The target is the FKBP-type PPIase domain of Mycobacterium leprae trigger factor.

Target sequence: GDFVSIDLSATINGEKVPNADAEGLSHEVGYGRLIAGLDDALVGLSAGESRVFTTQLATSKHAGQDAEVIVTVKSVKERELP

Starting antibody Fv, numbered sequentially along each chain: VH: EVQLVQSGAEVKKPGSSVKVSCKASGGTFDDVLYSWVRQAPGQGLEWMGVIKSDDGRTNYAQKFQGRVTITADESTSTAYMELSSLRSEDTAVYYCARTRNERHLAVLAYWGQGTLVTVSS VL: NFMLTQPHSVSESPGKTVTISCTRSSGSISDLDIQWYQQRPGSAPTTVIYENDKRASGVPDRFSGSIDSSSNSASLTISGLKTEDEADYYCQSFNSLILLYVFGGGTKLTVL

Structure prediction before any mutation:
Amino acid sequence: GDFVSIDLSATINGEKVPNADAEGLSHEVGYGRLIAGLDDALVGLSAGESRVFTTQLATSKHAGQDAEVIVTVKSVKERELP
Amino acid sequence: EVQLVQSGAEVKKPGSSVKVSCKASGGTFDDVLYSWVRQAPGQGLEWMGVIKSDDGRTNYAQKFQGRVTITADESTSTAYMELSSLRSEDTAVYYCARTRNERHLAVLAYWGQGTLVTVSS
Amino acid sequence: NFMLTQPHSVSESPGKTVTISCTRSSGSISDLDIQWYQQRPGSAPTTVIYENDKRASGVPDRFSGSIDSSSNSASLTISGLKTEDEADYYCQSFNSLILLYVFGGGTKLTVL
């Protein structure tokens, strides 16, 4: 349920993938089906820490290929309940 | 050929919700992305969000987070967009648009005719 | 994240050449694949250029797209302008990792 601000970048076979980066993306941990594997990769990360995980991109150029995604946590903000 | 036909124009009061439909025909409702894009009078295109038809993955523009819900119904080949807590600034033409196929997701290849939603008291 | 910035309007005479820019606010334009759409009044947009420089089916070869790293921008160039080219033009990018479409603010082309 926490919100994190994250940076993402992706490579396939060590090559940078165009249009597959995000900076400062706001993400609620445990919600949404945006990127397979992202929530698991975020478990235990603190601000400034990074992790690599594997997923498949939604692009015709790389259909069916695994991508390596580096996620970096920029900040963590706990959800405030009313 | 793929055609996207949207539900008709609506007039809504502030604070209410609207749900616009987008029925696909002339092709399959498989493995494509459906986006909703709105255009206020005299303004540019404003992307609202997307759904992947086969698995229900969604992403919404930050501006609409919490107010927009995009869904898809494979059995009727129809995508939906619901916008809640309407205000006068939400007066716009709402377009649905879809990708050509599972391999060409960057391009919004097919567009519906647009649905005018007018929000007034 | 970033914005794609376009001039509000451009104008040029029939037979001449016009270029519409699409500037990326942060990060490199070279990291994007840019689409261009044409929209006539009262109509839905149609695709003109995809993947920076590829023309959509049925689009005349007088329409071309390019990328310029030095200005951090994409461009749509229309040569041999015809009155029928008068329309609004939008650039767009797609992020395949997060399923995000970004549109430029649009440019009104007037053919005098």

All structures and binding outcomes here are computed predictions, not measurements.

Heavy R57 hydrogen-bonds to the backbone of target L34, and the heavy R103 backbone to target S60. True or false: heavy R57E with heavy R103T strengthens predicted binding?

Result: False; it gets far weaker. The model cannot place the antibody reliably, so no contacts explain the loss. The starting design remains the template, the best design so far.

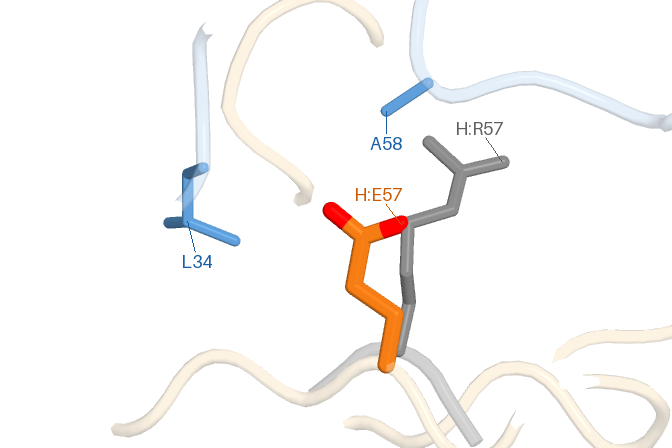
Heavy R57E near target L34 and A58, with the old binder overlaid on the new pose (old side chain gray, new orange, target blue). The close-ups each come from a single predicted structure, whose polar contacts are dashed; the text follows the consensus of the predictions, so the two can differ.

Heavy D55 and T58 have no stable target contacts. Does heavy D55Q with heavy T58D weaken predicted binding?

Result: No, it strengthens it, and this variant becomes the template. Both new residues hydrogen-bond to target R33 through their backbones, and heavy D58 adds a salt bridge to it. Engaging this loop arginine may help, though neither replacement is tested alone.

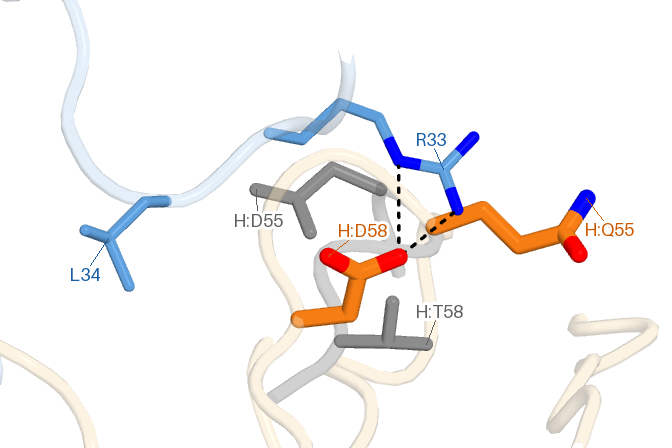
Heavy T58D and D55Q with target R33 and L34.

Heavy E102 grazes target S60, the light F94 backbone hydrogen-bonds to target N19, and heavy H104 and light S30 lack lasting contacts. Where does a variant with heavy E102R and H104E plus light S30D and F94Y land relative to the template?

Result: Below it in predicted binding. Heavy R102 gains hydrogen bonds to target S60, and light Y94 to the target A58 backbone. Lost packing, of light S96 against target A58 and light I98 against target L34, may outweigh them.

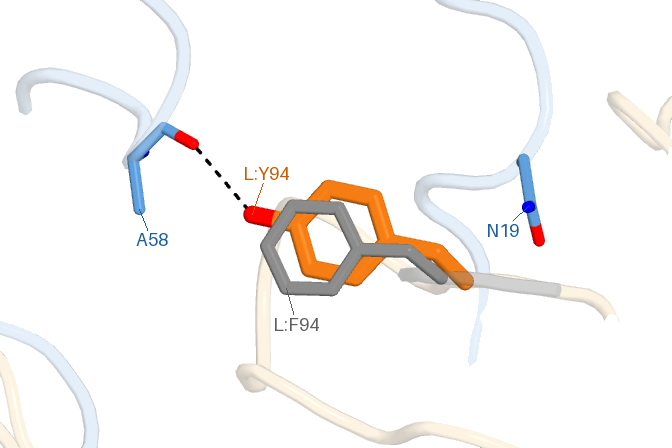
Light F94Y with target N19 and A58.

Light L32 rests against target N19, while heavy A106 has no regular partner. Is heavy A106S with light L32V likely to strengthen binding?

Result: No, the prediction is weaker binding. The light V32 backbone hydrogen-bonds to target N19, but light F94 loses its bond there and light S96 lets go of target A58. The neighbouring CDR-L3 loop may have shifted.

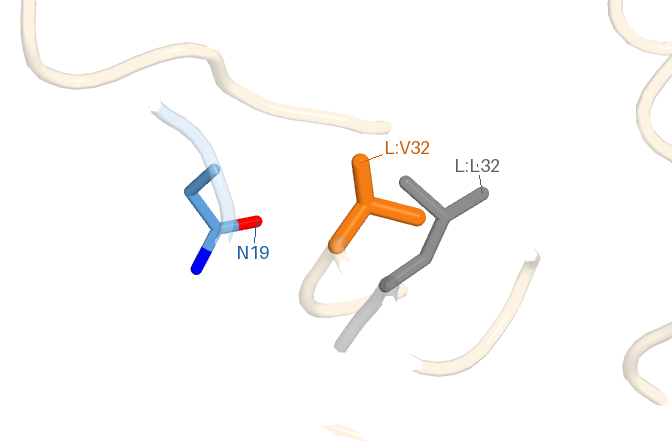
Light L32V with target N19.

In CDR-H2, heavy Q55 hydrogen-bonds to target R33, and heavy R57 to target L34. True or false: heavy Q55Y with heavy R57Y improves modelled binding?

Result: False; it gets weaker. Heavy Y55 bonds to and lies against target R33, while heavy Y57 meets target A58. The lost hydrogen bonds from heavy R57 to target L34 and light S96 to target A58 may explain the drop.

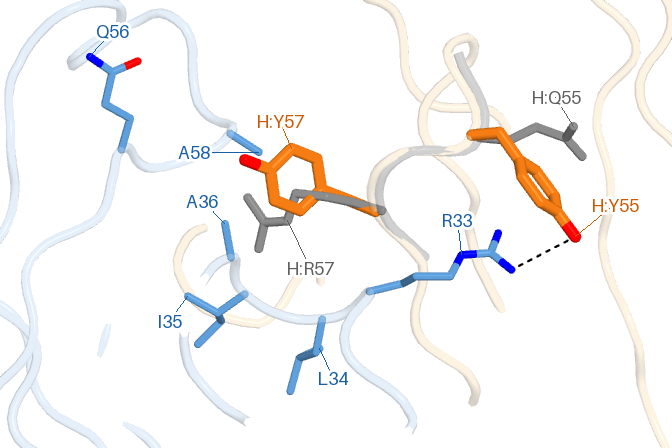
Heavy R57Y and Q55Y with target R33, L34 and A58.

Heavy G56 brushes target R33, light L99 brushes target A58, light F94 bonds to target N19, and heavy H104 has no stable contact. Does combining heavy G56R and H104E with light F94Y and L99M weaken predicted binding?

Result: No, it strengthens it, and all four replacements enter the template. Light Y94 and M99 both pack against target A58, and the tyrosine hydroxyl bonds to its backbone; heavy R56 and E104 only skim the target. A closer fit around target A58 plausibly helps, although light F94Y and heavy H104E also appear in an earlier losing variant.

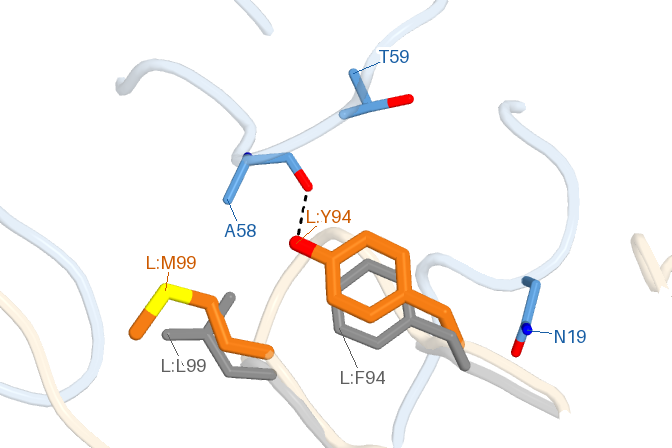
Light F94Y and L99M with target N19, A58 and T59.

Heavy N59 lies against target L34; light N95 touches target N19 and hydrogen-bonds to the target D21 backbone. Where does heavy N59L with light N95R land relative to the template?

Result: Far below it in the prediction, with no dependable binding arrangement. Arginine may be too long for the light-chain asparagine's site, but either replacement could be responsible.

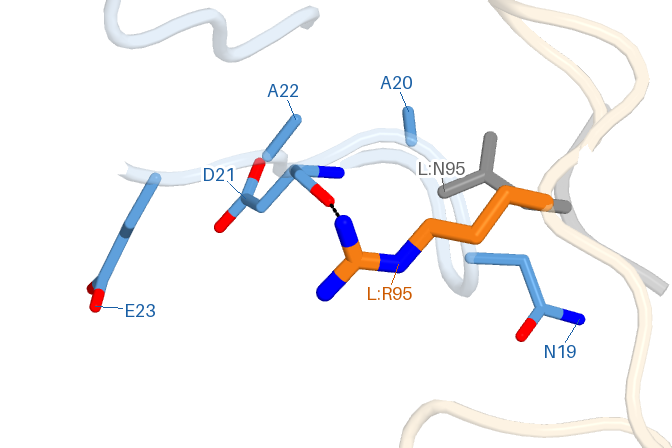
Light N95R with target residues N19 through E23.

Heavy R57 hydrogen-bonds to the backbones of target L34 and Q56, and light N95 to that of target D21. Is heavy R57E with light N95I likely to strengthen binding?

Result: No, computed binding is far weaker. Heavy E57 only grazes the target, and light I95 rests on target A20. Neither side chain can donate a hydrogen bond to a backbone carbonyl, a likely cause of the loss.

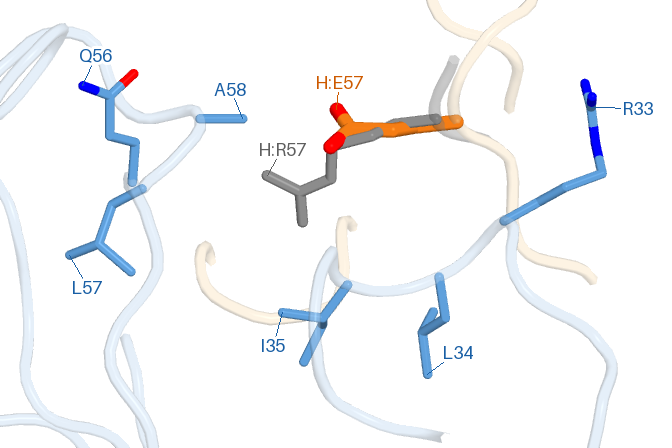
Heavy R57E with target R33, L34, Q56 and A58.

Light L97 nestles among target L8, A20, I35, L57 and V69. Light S96 makes backbone bonds with target N19 and A58, while heavy I51 has no lasting contact. True or false: heavy I51Q and R57W with light S96W and L97K strengthen predicted binding?

Result: False; it gets much weaker, and no trustworthy complex emerges. Putting lysine's charge into a hydrophobic pocket is probably costly, though the other replacements may contribute.

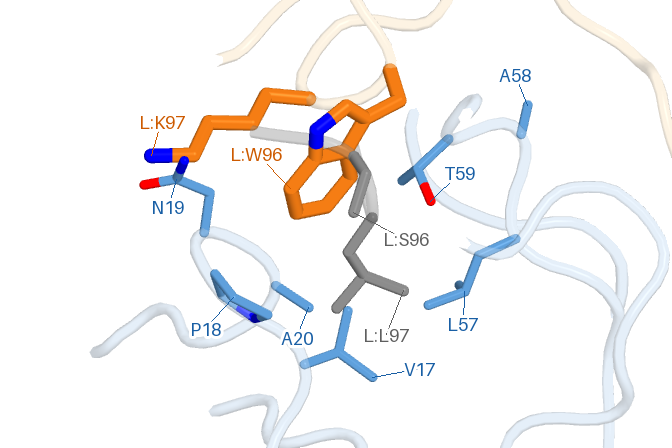
Light S96W and L97K with target N19, A20, L57 and A58.

Heavy Q55 now only skims target R33, and heavy L105 touches target A58 and T59. Light Y94 and S96 each bond to target N19 and A58. Does combining heavy Q55D and L105K with light Y94F and S96P weaken binding?

Result: No, predicted binding looks unaffected, and the template stays. Light P96 packs against target A20, A58 and T59 but lacks the bond to target N19, while light F94 lacks the hydroxyl bond. Gains and losses may cancel.

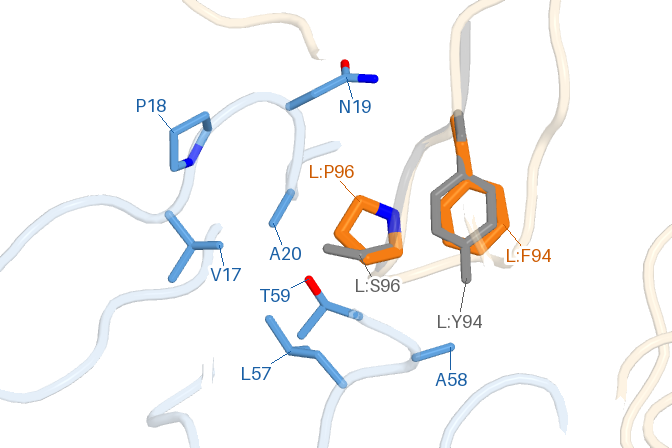
Light S96P and Y94F with target N19, A20, A58 and T59.

Light D33 forms a salt bridge with target K61, and heavy Q55 brushes target R33. Where does heavy Q55Y with light D33Y land relative to the template?

Result: Below it in modelled binding. The heavy Y55 backbone bonds to target R33, and light Y33 hydrogen-bonds to target K61. A neutral hydroxyl may be a poor substitute for the charge pair.

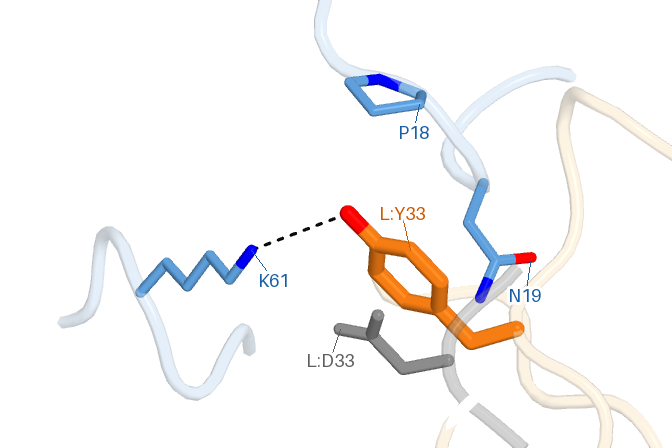
Light D33Y with target P18, N19 and K61.

Light D31 shares a backbone hydrogen bond with target N19, and heavy Q55 grazes target R33. Is heavy Q55W with light D31S likely to strengthen binding?

Result: No, it is predicted to weaken it. Light S31 keeps that bond and the heavy W55 backbone bonds to target R33, so local contacts do not explain the decline. Packing lost elsewhere, including light I98 against target I35, may matter.

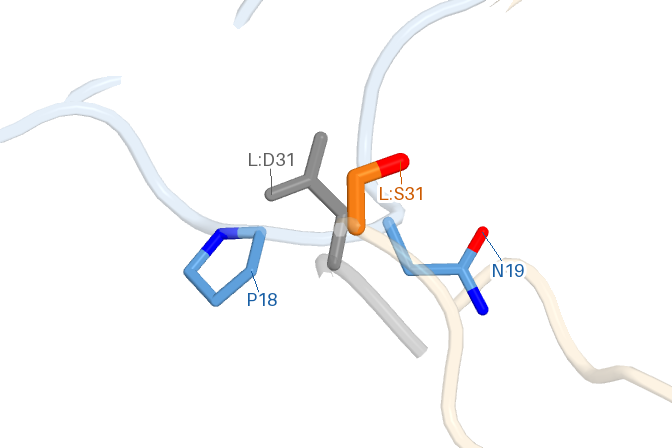
Light D31S with target P18 and N19.

Heavy D58 grips target Y31 and R33, heavy Q55 skims target R33, heavy E102 has no stable partner, and light Y94 bonds to target N19 and A58. True or false: heavy Q55D, D58T and E102S with light Y94F strengthen predicted binding?

Result: False; it is essentially unchanged, so the template is kept. The salt bridge to target R33 and the hydroxyl bond to target A58 disappear. New hydrogen bonds from heavy S102 to target S60 may compensate.

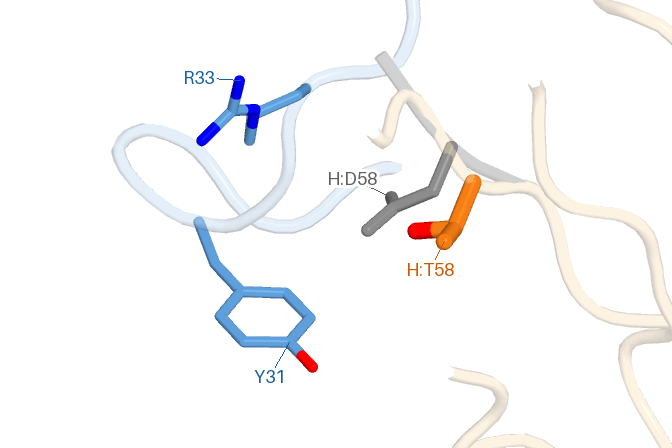
Heavy D58T with target Y31 and R33.

Light S96 makes backbone bonds with target N19 and A58 and touches target T59; heavy A106 has no regular contact. Does heavy A106S with light S96P weaken predicted binding?

Result: No, it strengthens it, and both replacements are kept. Light P96 trades the bond to target N19 for packing against target A20, while light N95 picks up a bond to the target N19 backbone. Heavy S106 still has no stable target contact. Proline may stiffen the loop in a useful shape, but its effect is not isolated, and the earlier variant containing it only ties.

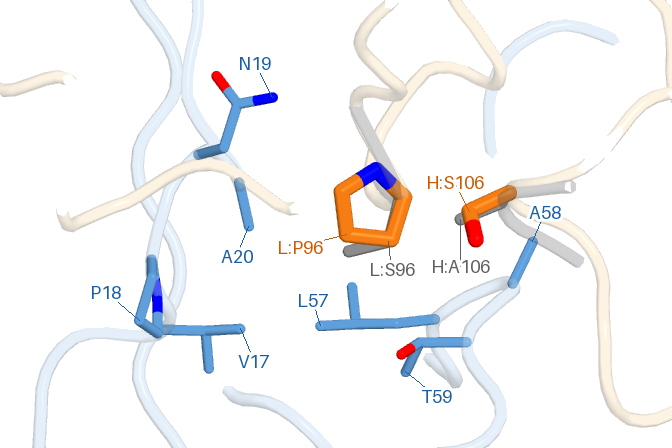
Light S96P and heavy A106S with target N19, A20, A58 and T59.

This variant is the best overall, predicted to bind far better than the start. It carries heavy D55Q, G56R, T58D, H104E and A106S, and light F94Y, S96P and L99M.

Final sequence: VH: EVQLVQSGAEVKKPGSSVKVSCKASGGTFDDVLYSWVRQAPGQGLEWMGVIKSDQRRDNYAQKFQGRVTITADESTSTAYMELSSLRSEDTAVYYCARTRNERELSVLAYWGQGTLVTVSS VL: NFMLTQPHSVSESPGKTVTISCTRSSGSISDLDIQWYQQRPGSAPTTVIYENDKRASGVPDRFSGSIDSSSNSASLTISGLKTEDEADYYCQSYNPLIMLYVFGGGTKLTVL

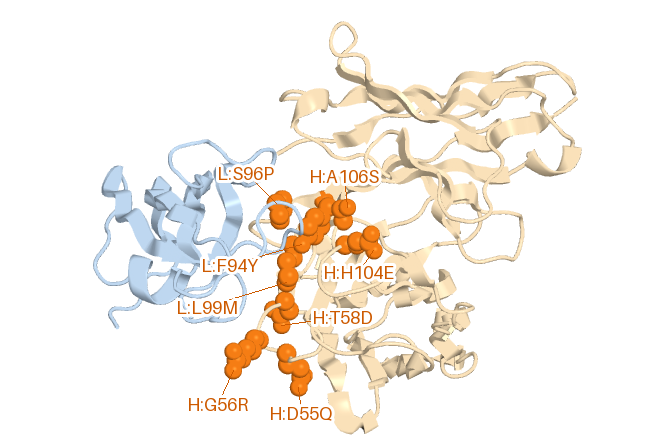
The final complex, with the target pale blue, the binder pale orange and changed side chains as orange spheres.

The predictions favor an interface centred on CDR-L3: hydrophobic light L97 in the pocket around target L8, I35, L57 and V69, light I98 against target L34 and I35, and a compact hydrogen-bonding side chain at light N95. Light Y94, P96 and M99 suit the surface around target A58. Nearby, the favored design has heavy R57 donating a hydrogen bond to the target backbone, with acidic heavy D58 and light D33 facing target R33 and K61, respectively, although heavy D58 and light Y94 appear replaceable in some combinations.

With the caution that every variant combines replacements, the predictions argue against replacing heavy R57 or light N95, placing aromatics at heavy position 55 or light position 33, and introducing bulk at light position 96 together with charge at light position 97.